# Exploring a nanobody interface with a Sel1 repeat protein

The target is a Sel1 repeat sequence from Snodgrassella, possibly one domain of a larger protein. Its binding site is mostly helical, with some loops, and mixes nonpolar patches with acidic and other polar side chains.

Target sequence: MSNEKMDTKKSDKFLSTLEAAQKGDADAQFNLGVMYENGEETEQNYAEAYKYYRLAAEQGNIGAQVNLGLFYSEGYEVEQNYEKAAEYYAAAAAQGDAIAQYNLGLLYENGDGVE

The starting binder is a 124-residue nanobody: DVQLVESGGGLVQPGGSLRLSCAYSGSLFIILGIDWYRQAPGKERELVAGIAIFRKRSADSTNYADSVKGRFTISRDSAKNTVYLQMNSLKPEDTAVYYCNAGAYGASGYEEYWGQGTQVTVSS

Structure prediction before any mutation:
Amino acid sequence: MSNEKMDTKKSDKFLSTLEAAQKGDADAQFNLGVMYENGEETEQNYAEAYKYYRLAAEQGNIGAQVNLGLFYSEGYEVEQNYEKAAEYYAAAAAQGDAIAQYNLGLLYENGDGVE
Amino acid sequence: DVQLVESGGGLVQPGGSLRLSCAYSGSLFIILGIDWYRQAPGKERELVAGIAIFRKRSADSTNYADSVKGRFTISRDSAKNTVYLQMNSLKPEDTAVYYCNAGAYGASGYEEYWGQGTQVTVSS
């Protein structure tokens, strides 16, 4: 029957990104997180997205740091935690990211997790 | 790359309404927000309205230029990857090319993307 290829659903793009991410490439870890969050090249999986964003953020990937800051500030996929949100925003802001600077400022202005 | 496509512009009489659409797409990007800007002939491009499109438990964050508050409403349909600008009580002063702008993160950091624009003309 012609349906045998339906068992192979991961794209070459996903598989090459996964290999690079497993070898510790921070940009690949961010991209894999985006793939899982958006359901791009793979089925949507927010828990896997969070996992790979954590790995990328620990290596200083700015997008992952900002995205995790938003996850914690909004309680998306994790329990809301303004202190953790501020930590991630501060890491990205220290690298000059303007969005992180803005969001960290909002936390200070509201007294959330930083006073 | 993020791509933005505006539509819904046209000619309308004073007091009329139009709804602009900004369809956004991109691979391996997280889009944080969509802003509408406008530029009239001989004028600088100016911010009209903005909306955060990152998923939240609270209501979306929106902002508006003073000149359009109460007349324009920005909203989104996440299922269609589209942001709308509902423009009511249009005035000749609203005549401009309207552009959508997206801020997004890719692996290499934050970037801004612009659409090609859509013309809005408010005239008798």

Residues are numbered sequentially along each chain, not by an antibody scheme. All structures here, and all verdicts on whether binding rises, falls or holds, come from computation rather than measurement.

The nanobody meets the target through its three variable loops, CDR1, CDR2 and CDR3. Every swap is in the binder, and each mutant is compared with the parent sequence, meaning the best design up to that point.

## 1. L28R/G106D

This mutant is predicted to bind much more weakly. The binder's Leu28, in CDR1, normally nestles against target Lys13, Asn31 and Met35, while Gly106 in CDR3 grazes target Phe30. The mutant has no reliable docked structure. Both swaps bring charge to partly nonpolar surroundings, so either could be responsible.

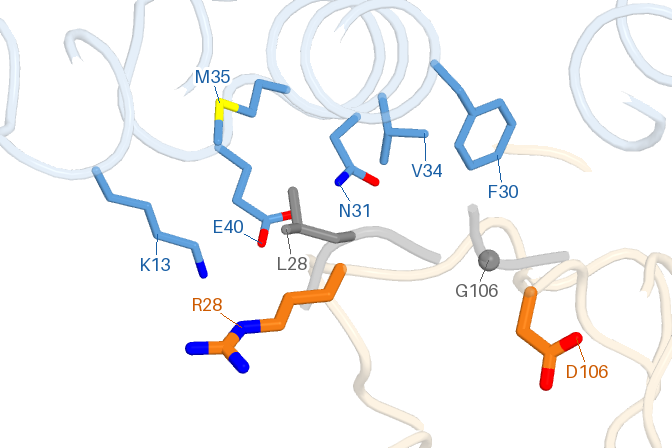
L28R/G106D is overlaid on the parent's pose near target Lys13, Phe30, Met35 and Glu40, with old side chains gray, new ones orange and target residues blue. The close-ups each come from a single predicted structure, whose polar contacts are dashed; the description keeps to bonds found in a majority of the models.

## 2. G26S/Y105W

Predicted binding drops sharply. The binder's Gly26 has no persistent contact, but its Tyr105, in CDR3, lies against target Gly63, Val66, Asp97 and Ile99 and hydrogen-bonds to Asp97. The mutant's placement is uncertain. Tryptophan is bulkier and lacks tyrosine's hydroxyl, so it may fit this spot poorly.

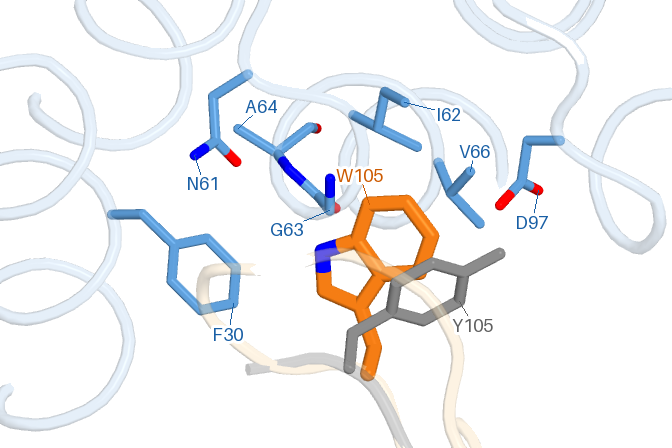
Y105W is overlaid on the parent's pose beside target Gly63, Val66 and Asp97.

## 3. L28S/K56Q

The pair is predicted to bind far more weakly, and no dependable complex emerges. In CDR2, the binder's Lys56 has no regular partner to lose. The likelier cause is serine at 28, too small and polar to replace leucine against target Met35 and its neighbors.

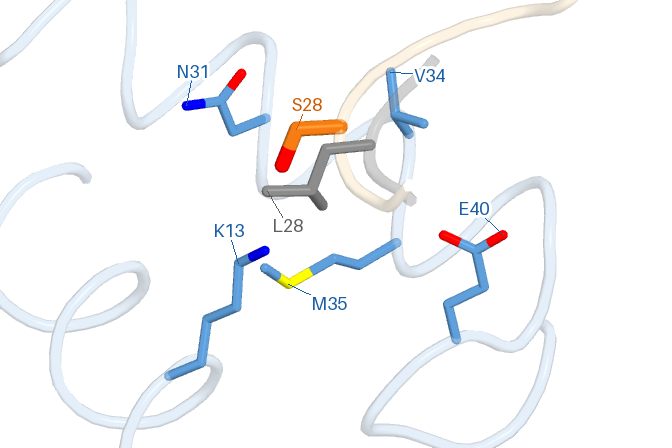
L28S is shown with target Lys13, Asn31 and Met35.

## 4. R55L/G106I

Predicted binding is essentially unchanged, so the parent sequence stays. The binder's Arg55, in CDR2, gives up a salt bridge to target Glu37 and packing with Tyr76; leucine leans on target Leu70 instead. Ile106 only brushes target Phe30.

Elsewhere, binder Ile30 gains packing with target Phe30, Tyr53 and Asn67, while hydrogen bonds from binder Ser27 and Phe29 to target Glu40 and Asn38, respectively, disappear. New packing may offset the polar losses.

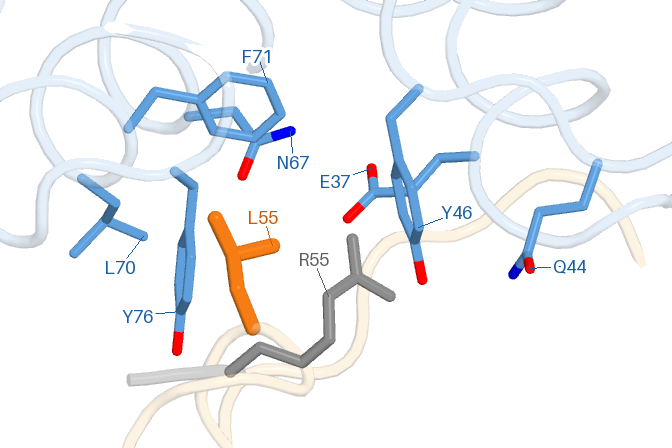
R55L is shown among target Glu37, Leu70 and Tyr76.

## 5. R55M/R57K

This mutant is predicted to bind much more weakly and cannot be placed with confidence. Methionine cannot form the salt bridge to target Glu37, and lysine may not reproduce the hydrogen bond from binder Arg57 to the backbone of target Gly75. Since leucine at 55 is tolerated in mutant 4, the salt bridge alone is an unconvincing explanation.

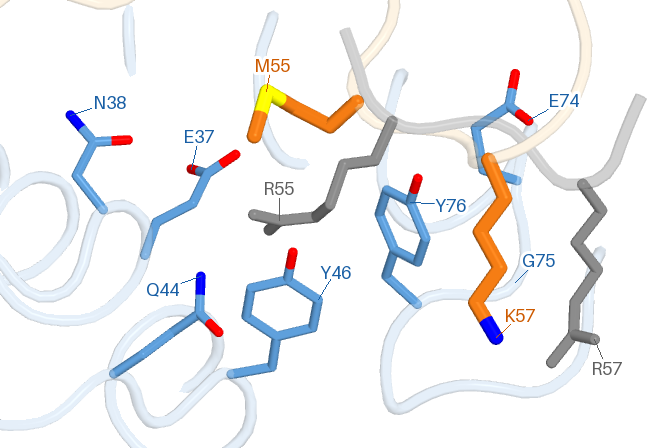
R55M/R57K is shown near target Glu37, Gly75 and Tyr76.

## 6. S27G/S58F

A large loss of binding is predicted, with no trustworthy pose. Glycine removes the hydroxyl with which binder Ser27 hydrogen-bonds to target Lys13 and Glu40, and may loosen CDR1. Phenylalanine adds bulk in CDR2, where Ser58 only skims target Glu74. The two effects cannot be separated.

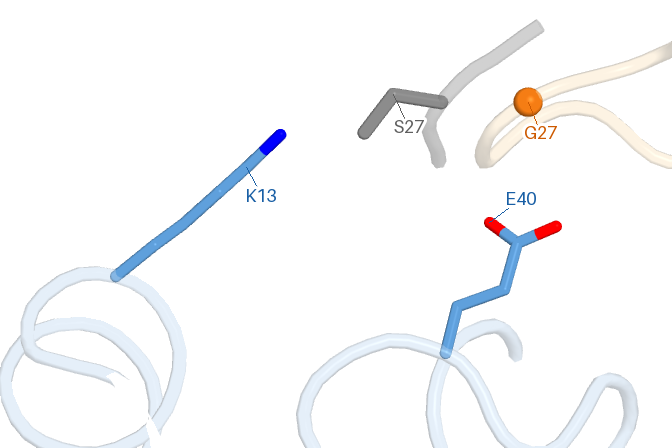
S27G is shown beside target Lys13 and Glu40.

## 7. L28P/Y105Q

The double swap is predicted to bind far more weakly, and its docking is unresolved. Proline constrains the backbone at 28, which in the parent hydrogen-bonds to target Glu40. Glutamine removes the ring lying against target Gly63, Val66 and Ile99. Either change could undo the fit.

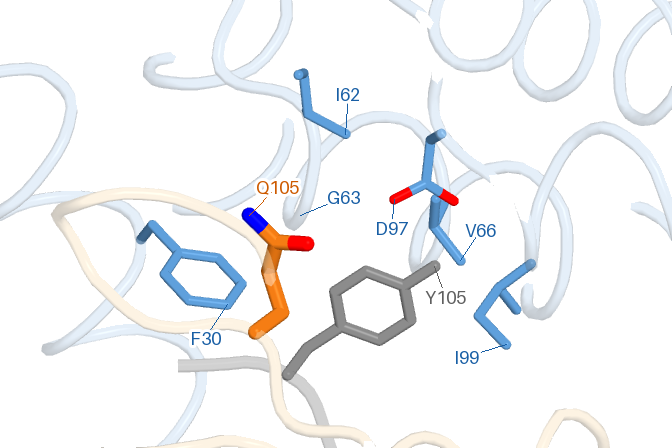
Y105Q is shown with target Gly63, Val66, Asp97 and Ile99.

## 8. L32V/Y105R

This mutant is predicted to bind more weakly. In CDR1, valine loses Leu32's faint contact with target Leu70 and Ile99. Binder Arg105 keeps target Val66 and hydrogen-bonds to Asn67, but abandons Gly63, Asp97 and Ile99, despite a charge that might suit Asp97.

Binder Ala107 trades target Asp27 and Asn61 for Phe30 and Gly63, and binder Arg55 gains a hydrogen bond to target Asn38. These new contacts apparently fall short of compensating.

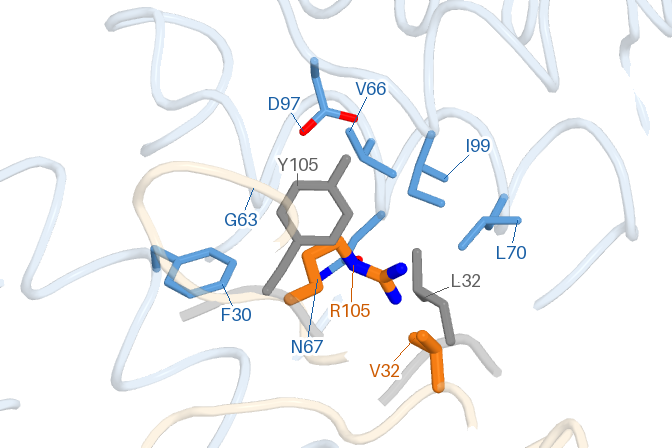
L32V/Y105R is shown among target Val66, Asn67, Leu70, Asp97 and Ile99.

## 9. S27R/Y105F

Binding is predicted to be much weaker, and the model settles on no clear arrangement. Phenylalanine keeps the ring at 105 but lacks the hydroxyl for target Asp97. Arginine at 27 could complement target Glu40, but also puts a long, positive side chain near target Lys13.

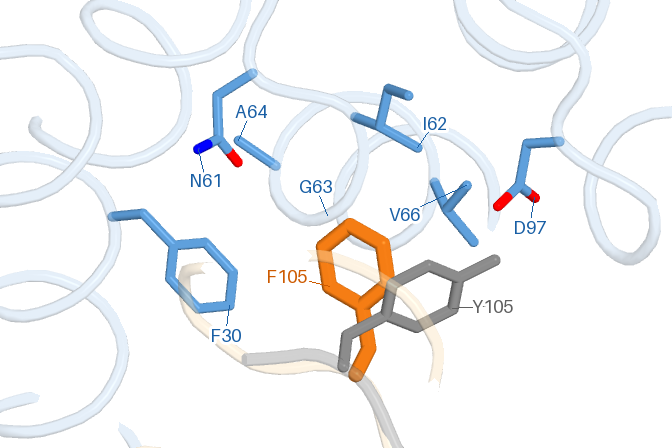
Y105F is overlaid on the parent's pose near target Gly63, Val66 and Asp97.

## 10. F29V/I30V

These CDR1 swaps leave predicted binding about level and are not kept. Binder position 29 hydrogen-bonds to target Asn38 through its backbone, which valine does too. At binder position 30, valine retains target Val34 and exchanges Glu37 for Asn67. Smaller nonpolar side chains seem adequate here.

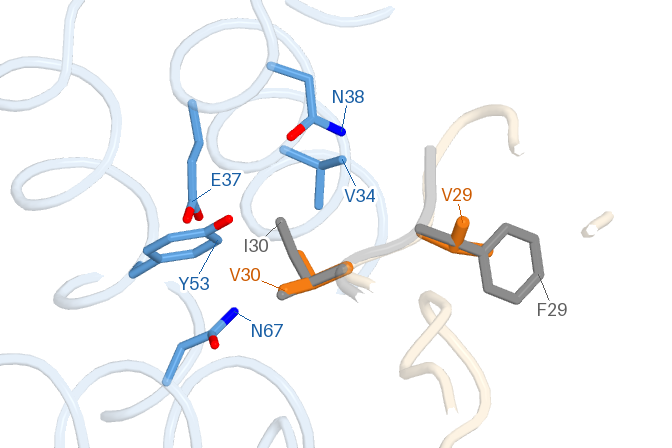
F29V/I30V is shown with target Val34, Glu37, Asn38 and Asn67.

## 11. L28S/R57N

The mutant is predicted to bind far more weakly, without a credible docked model. Serine again removes leucine's packing against target Lys13, Asn31 and Met35, and asparagine may be too short to reach target Gly75. The repeated loss with a different partner swap strengthens the suspicion against L28S.

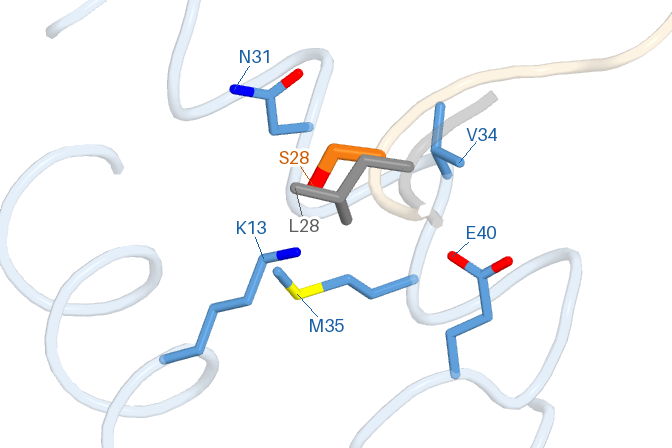
L28S is shown near target Lys13, Asn31, Met35 and Glu40.

## 12. F54S/G106M

This mutant is predicted to bind more tightly and becomes the parent sequence. In CDR2, Phe54 rests against target Leu70, whereas serine hydrogen-bonds to target Glu74. Binder Lys56 now hydrogen-bonds to that glutamate's backbone, and binder Arg55 and Ile30 gain packing with target Phe71 and Tyr53, respectively.

Removing the ring may let CDR2 settle against the target. Met106 has only a glancing contact with target Phe30, but its contribution cannot be excluded.

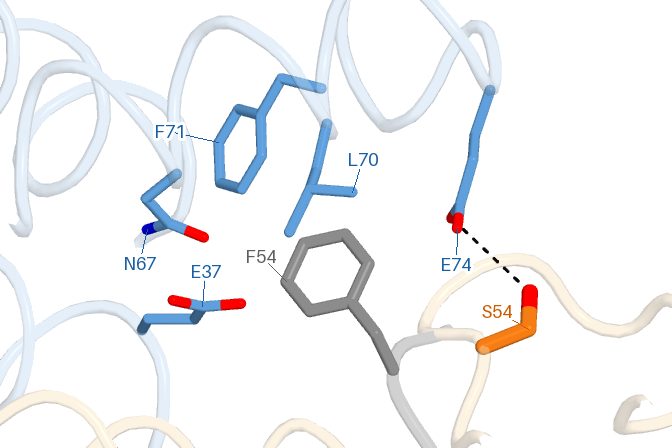
F54S is shown with target Leu70, Phe71 and Glu74.

## 13. S27A/L28F

Against the new parent, this mutant is predicted to bind more weakly. Alanine cannot make Ser27's hydrogen bonds to target Lys13 and Glu40, although phenylalanine at 28 keeps leucine's packing partners.

Binder Ile30 loses target Tyr53, and binder Arg55 loses packing with target Glu37 and Phe71. CDR2 gains contacts with target Tyr46 and a salt bridge from its Lys56 to target Glu77, apparently without making up the difference.

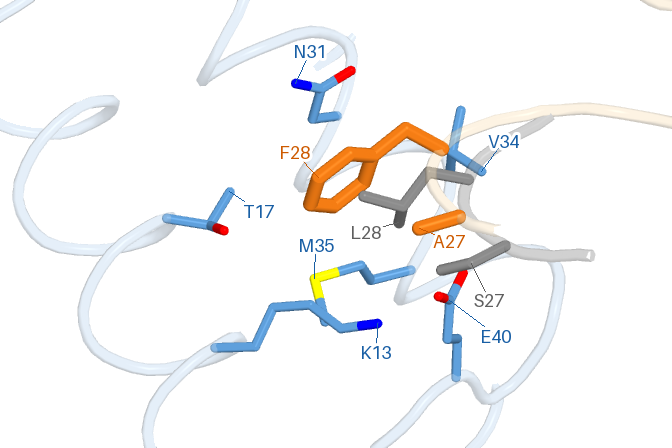
S27A/L28F is shown beside target Lys13, Asn31, Met35 and Glu40.

## 14. S54Y/M106Y

A steep fall in binding is predicted. Tyrosine at 54 trades the hydrogen bond with target Glu74 for packing against Leu70, while tyrosine at 106 still only grazes target Phe30. The whole binder shifts: its Ser27 loses target Lys13, and its Arg55 loses target Asn67 and Phe71. One or both rings may be too bulky for the earlier pose.

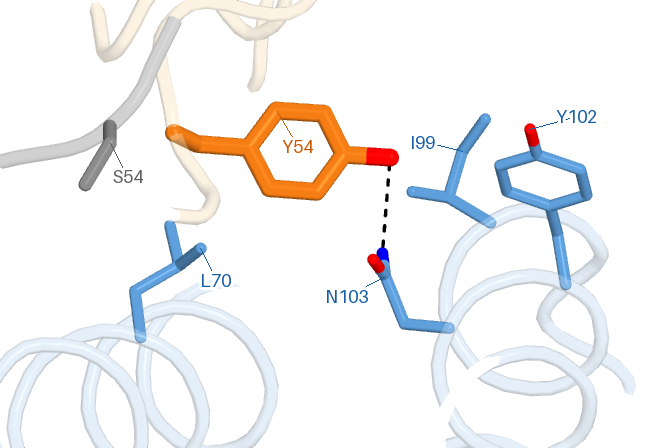
S54Y is shown near target Leu70, Ile99 and Tyr102, with the old binder overlaid on the new pose.

## 15. L32R/S54A

The pair is predicted to bind much more weakly, and no convincing complex is found. Arginine puts a charge where binder Leu32 now touches the nonpolar target Ile99. Alanine removes the hydroxyl that bonds to target Glu74. Both are plausible costs.

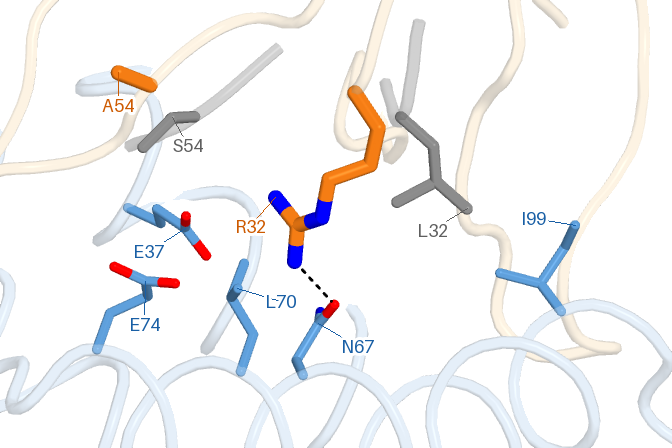
L32R/S54A is shown with target Leu70, Glu74 and Ile99.

## 16. L32M/S54K

This mutant is predicted to bind more tightly, and both swaps pass into the parent sequence. Binder Met32 keeps target Ile99 and also reaches Leu70, as suits a flexible, nonpolar chain. Binder Lys54 lies against target Glu74 in place of serine's hydrogen bond. Their opposite charges may help, though no salt bridge is modelled, and neither swap can claim the gain alone.

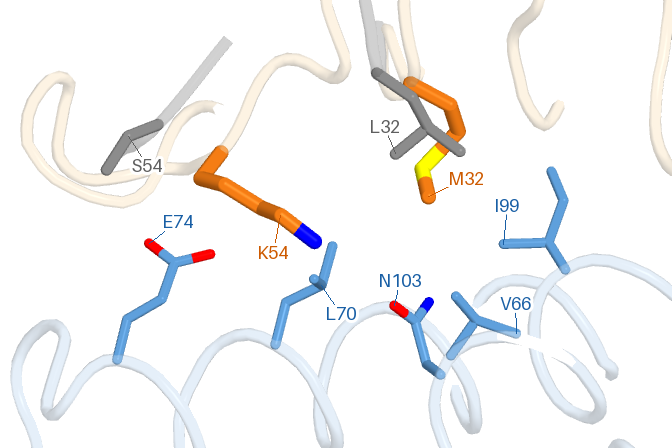
L32M/S54K is shown among target Leu70, Glu74 and Ile99.

## 17. S27T/Y105F

Although chemically modest, these swaps are predicted to weaken binding greatly. Binder Thr27 hydrogen-bonds to target Lys13 instead of Glu40. Binder Phe105 keeps target Val66 and Ile99 and adds Leu70, but loses Gly63 and Asp97, including the hydrogen bond.

New backbone hydrogen bonds link binder Ala107 to target Gly63 and binder Tyr110 to target Asp97. The tyrosine hydroxyl at 105 may be what positions that ring, but both Y105F mutants also alter position 27, so this remains an inference.

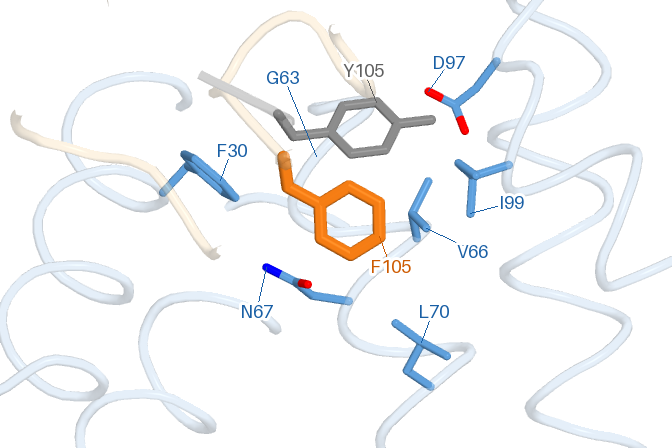
Y105F is shown with target Gly63, Val66, Leu70, Asp97 and Ile99.

## 18. M32Y/K54F

This mutant is predicted to bind far more weakly. Binder Tyr32 exchanges target Ile99 for Val66 while keeping Leu70. Binder Phe54 leaves target Glu74 and also presses on Leu70. The rings may crowd each other, and CDR2 loses a charge complementary to the target.

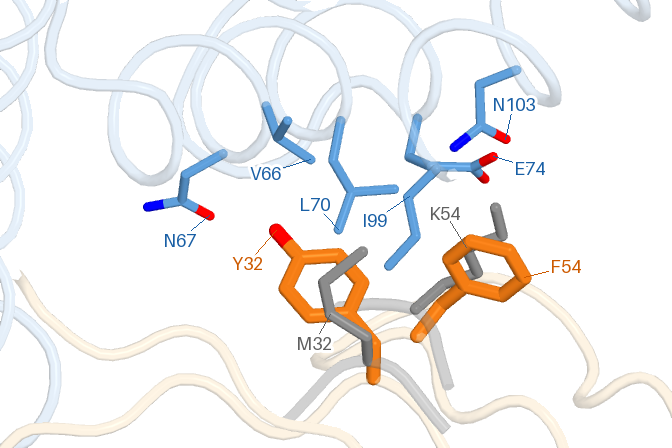
M32Y/K54F is shown near target Val66, Leu70, Glu74 and Ile99.

## 19. K54Y/A107Y

Much weaker binding is predicted, with no well-defined pose. Tyrosine at 54 removes the positive charge beside target Glu74. In CDR3, the small Ala107 sits against target Asp27 and Phe30, its backbone bonded to target Asn61, so a ring there may not have room.

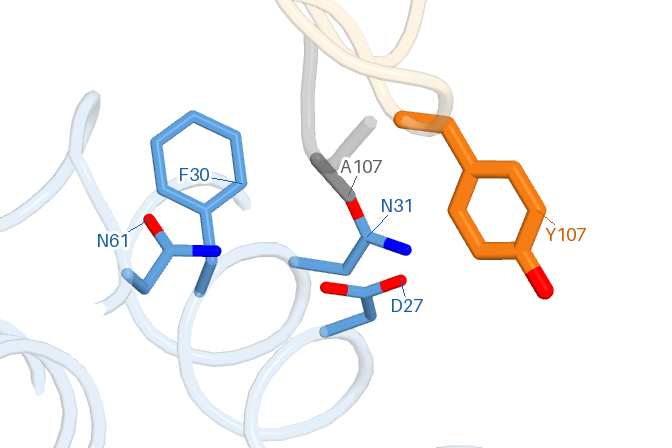
A107Y is overlaid on the parent's pose beside target Asp27, Phe30 and Asn61.

## What this target wants from a binder

The best design is mutant 16, which differs from the start by L32M/F54K/G106M. It is predicted to bind much more tightly than the starting nanobody, with moderate confidence in the modelled interface.

Final sequence: DVQLVESGGGLVQPGGSLRLSCAYSGSLFIIMGIDWYRQAPGKERELVAGIAIKRKRSADSTNYADSVKGRFTISRDSAKNTVYLQMNSLKPEDTAVYYCNAGAYMASGYEEYWGQGTQVTVSS

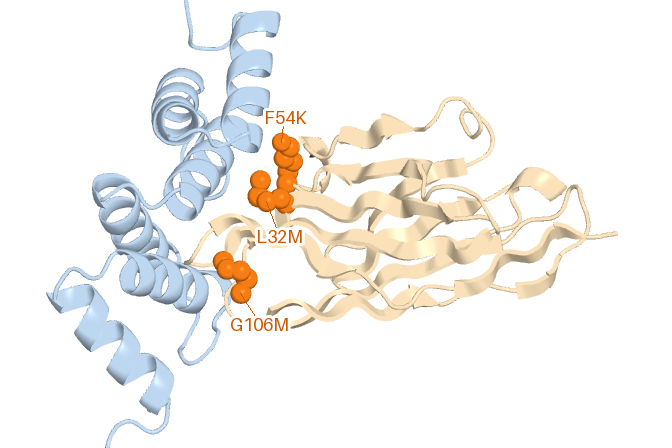
The final complex shows the target in pale blue and the binder in pale orange, with side chains that differ from the start as orange spheres.

Because every mutant carries two swaps, these preferences are inferred from patterns. In CDR1, the predictions favor serine at 27 beside target Glu40 and leucine at 28 against target Lys13, Asn31 and Met35. Position 30 suits isoleucine or valine against target Val34, and position 32 a flexible nonpolar chain, such as methionine, spanning target Leu70 and Ile99.

In CDR2, they favor lysine or serine at 54, engaging target Glu74. Binder Arg55 links target Glu37, Asn67, Phe71 and Tyr76, though it may be replaceable, and binder Lys56 adds backbone hydrogen bonding with target Glu74.

In CDR3, they favor tyrosine at 105, with its ring against target Gly63, Val66 and Ile99 and its hydroxyl available to Asp97. Alanine fits at 107, while the contacts do not explain any preference at 106.

The predictions argue against replacing binder Ser27, Leu28 or Tyr105, since every mutant that does so is computed to bind more weakly. They also discourage returning a ring to 54 and, more tentatively, placing a charge at 32 or a ring at 32 or 107.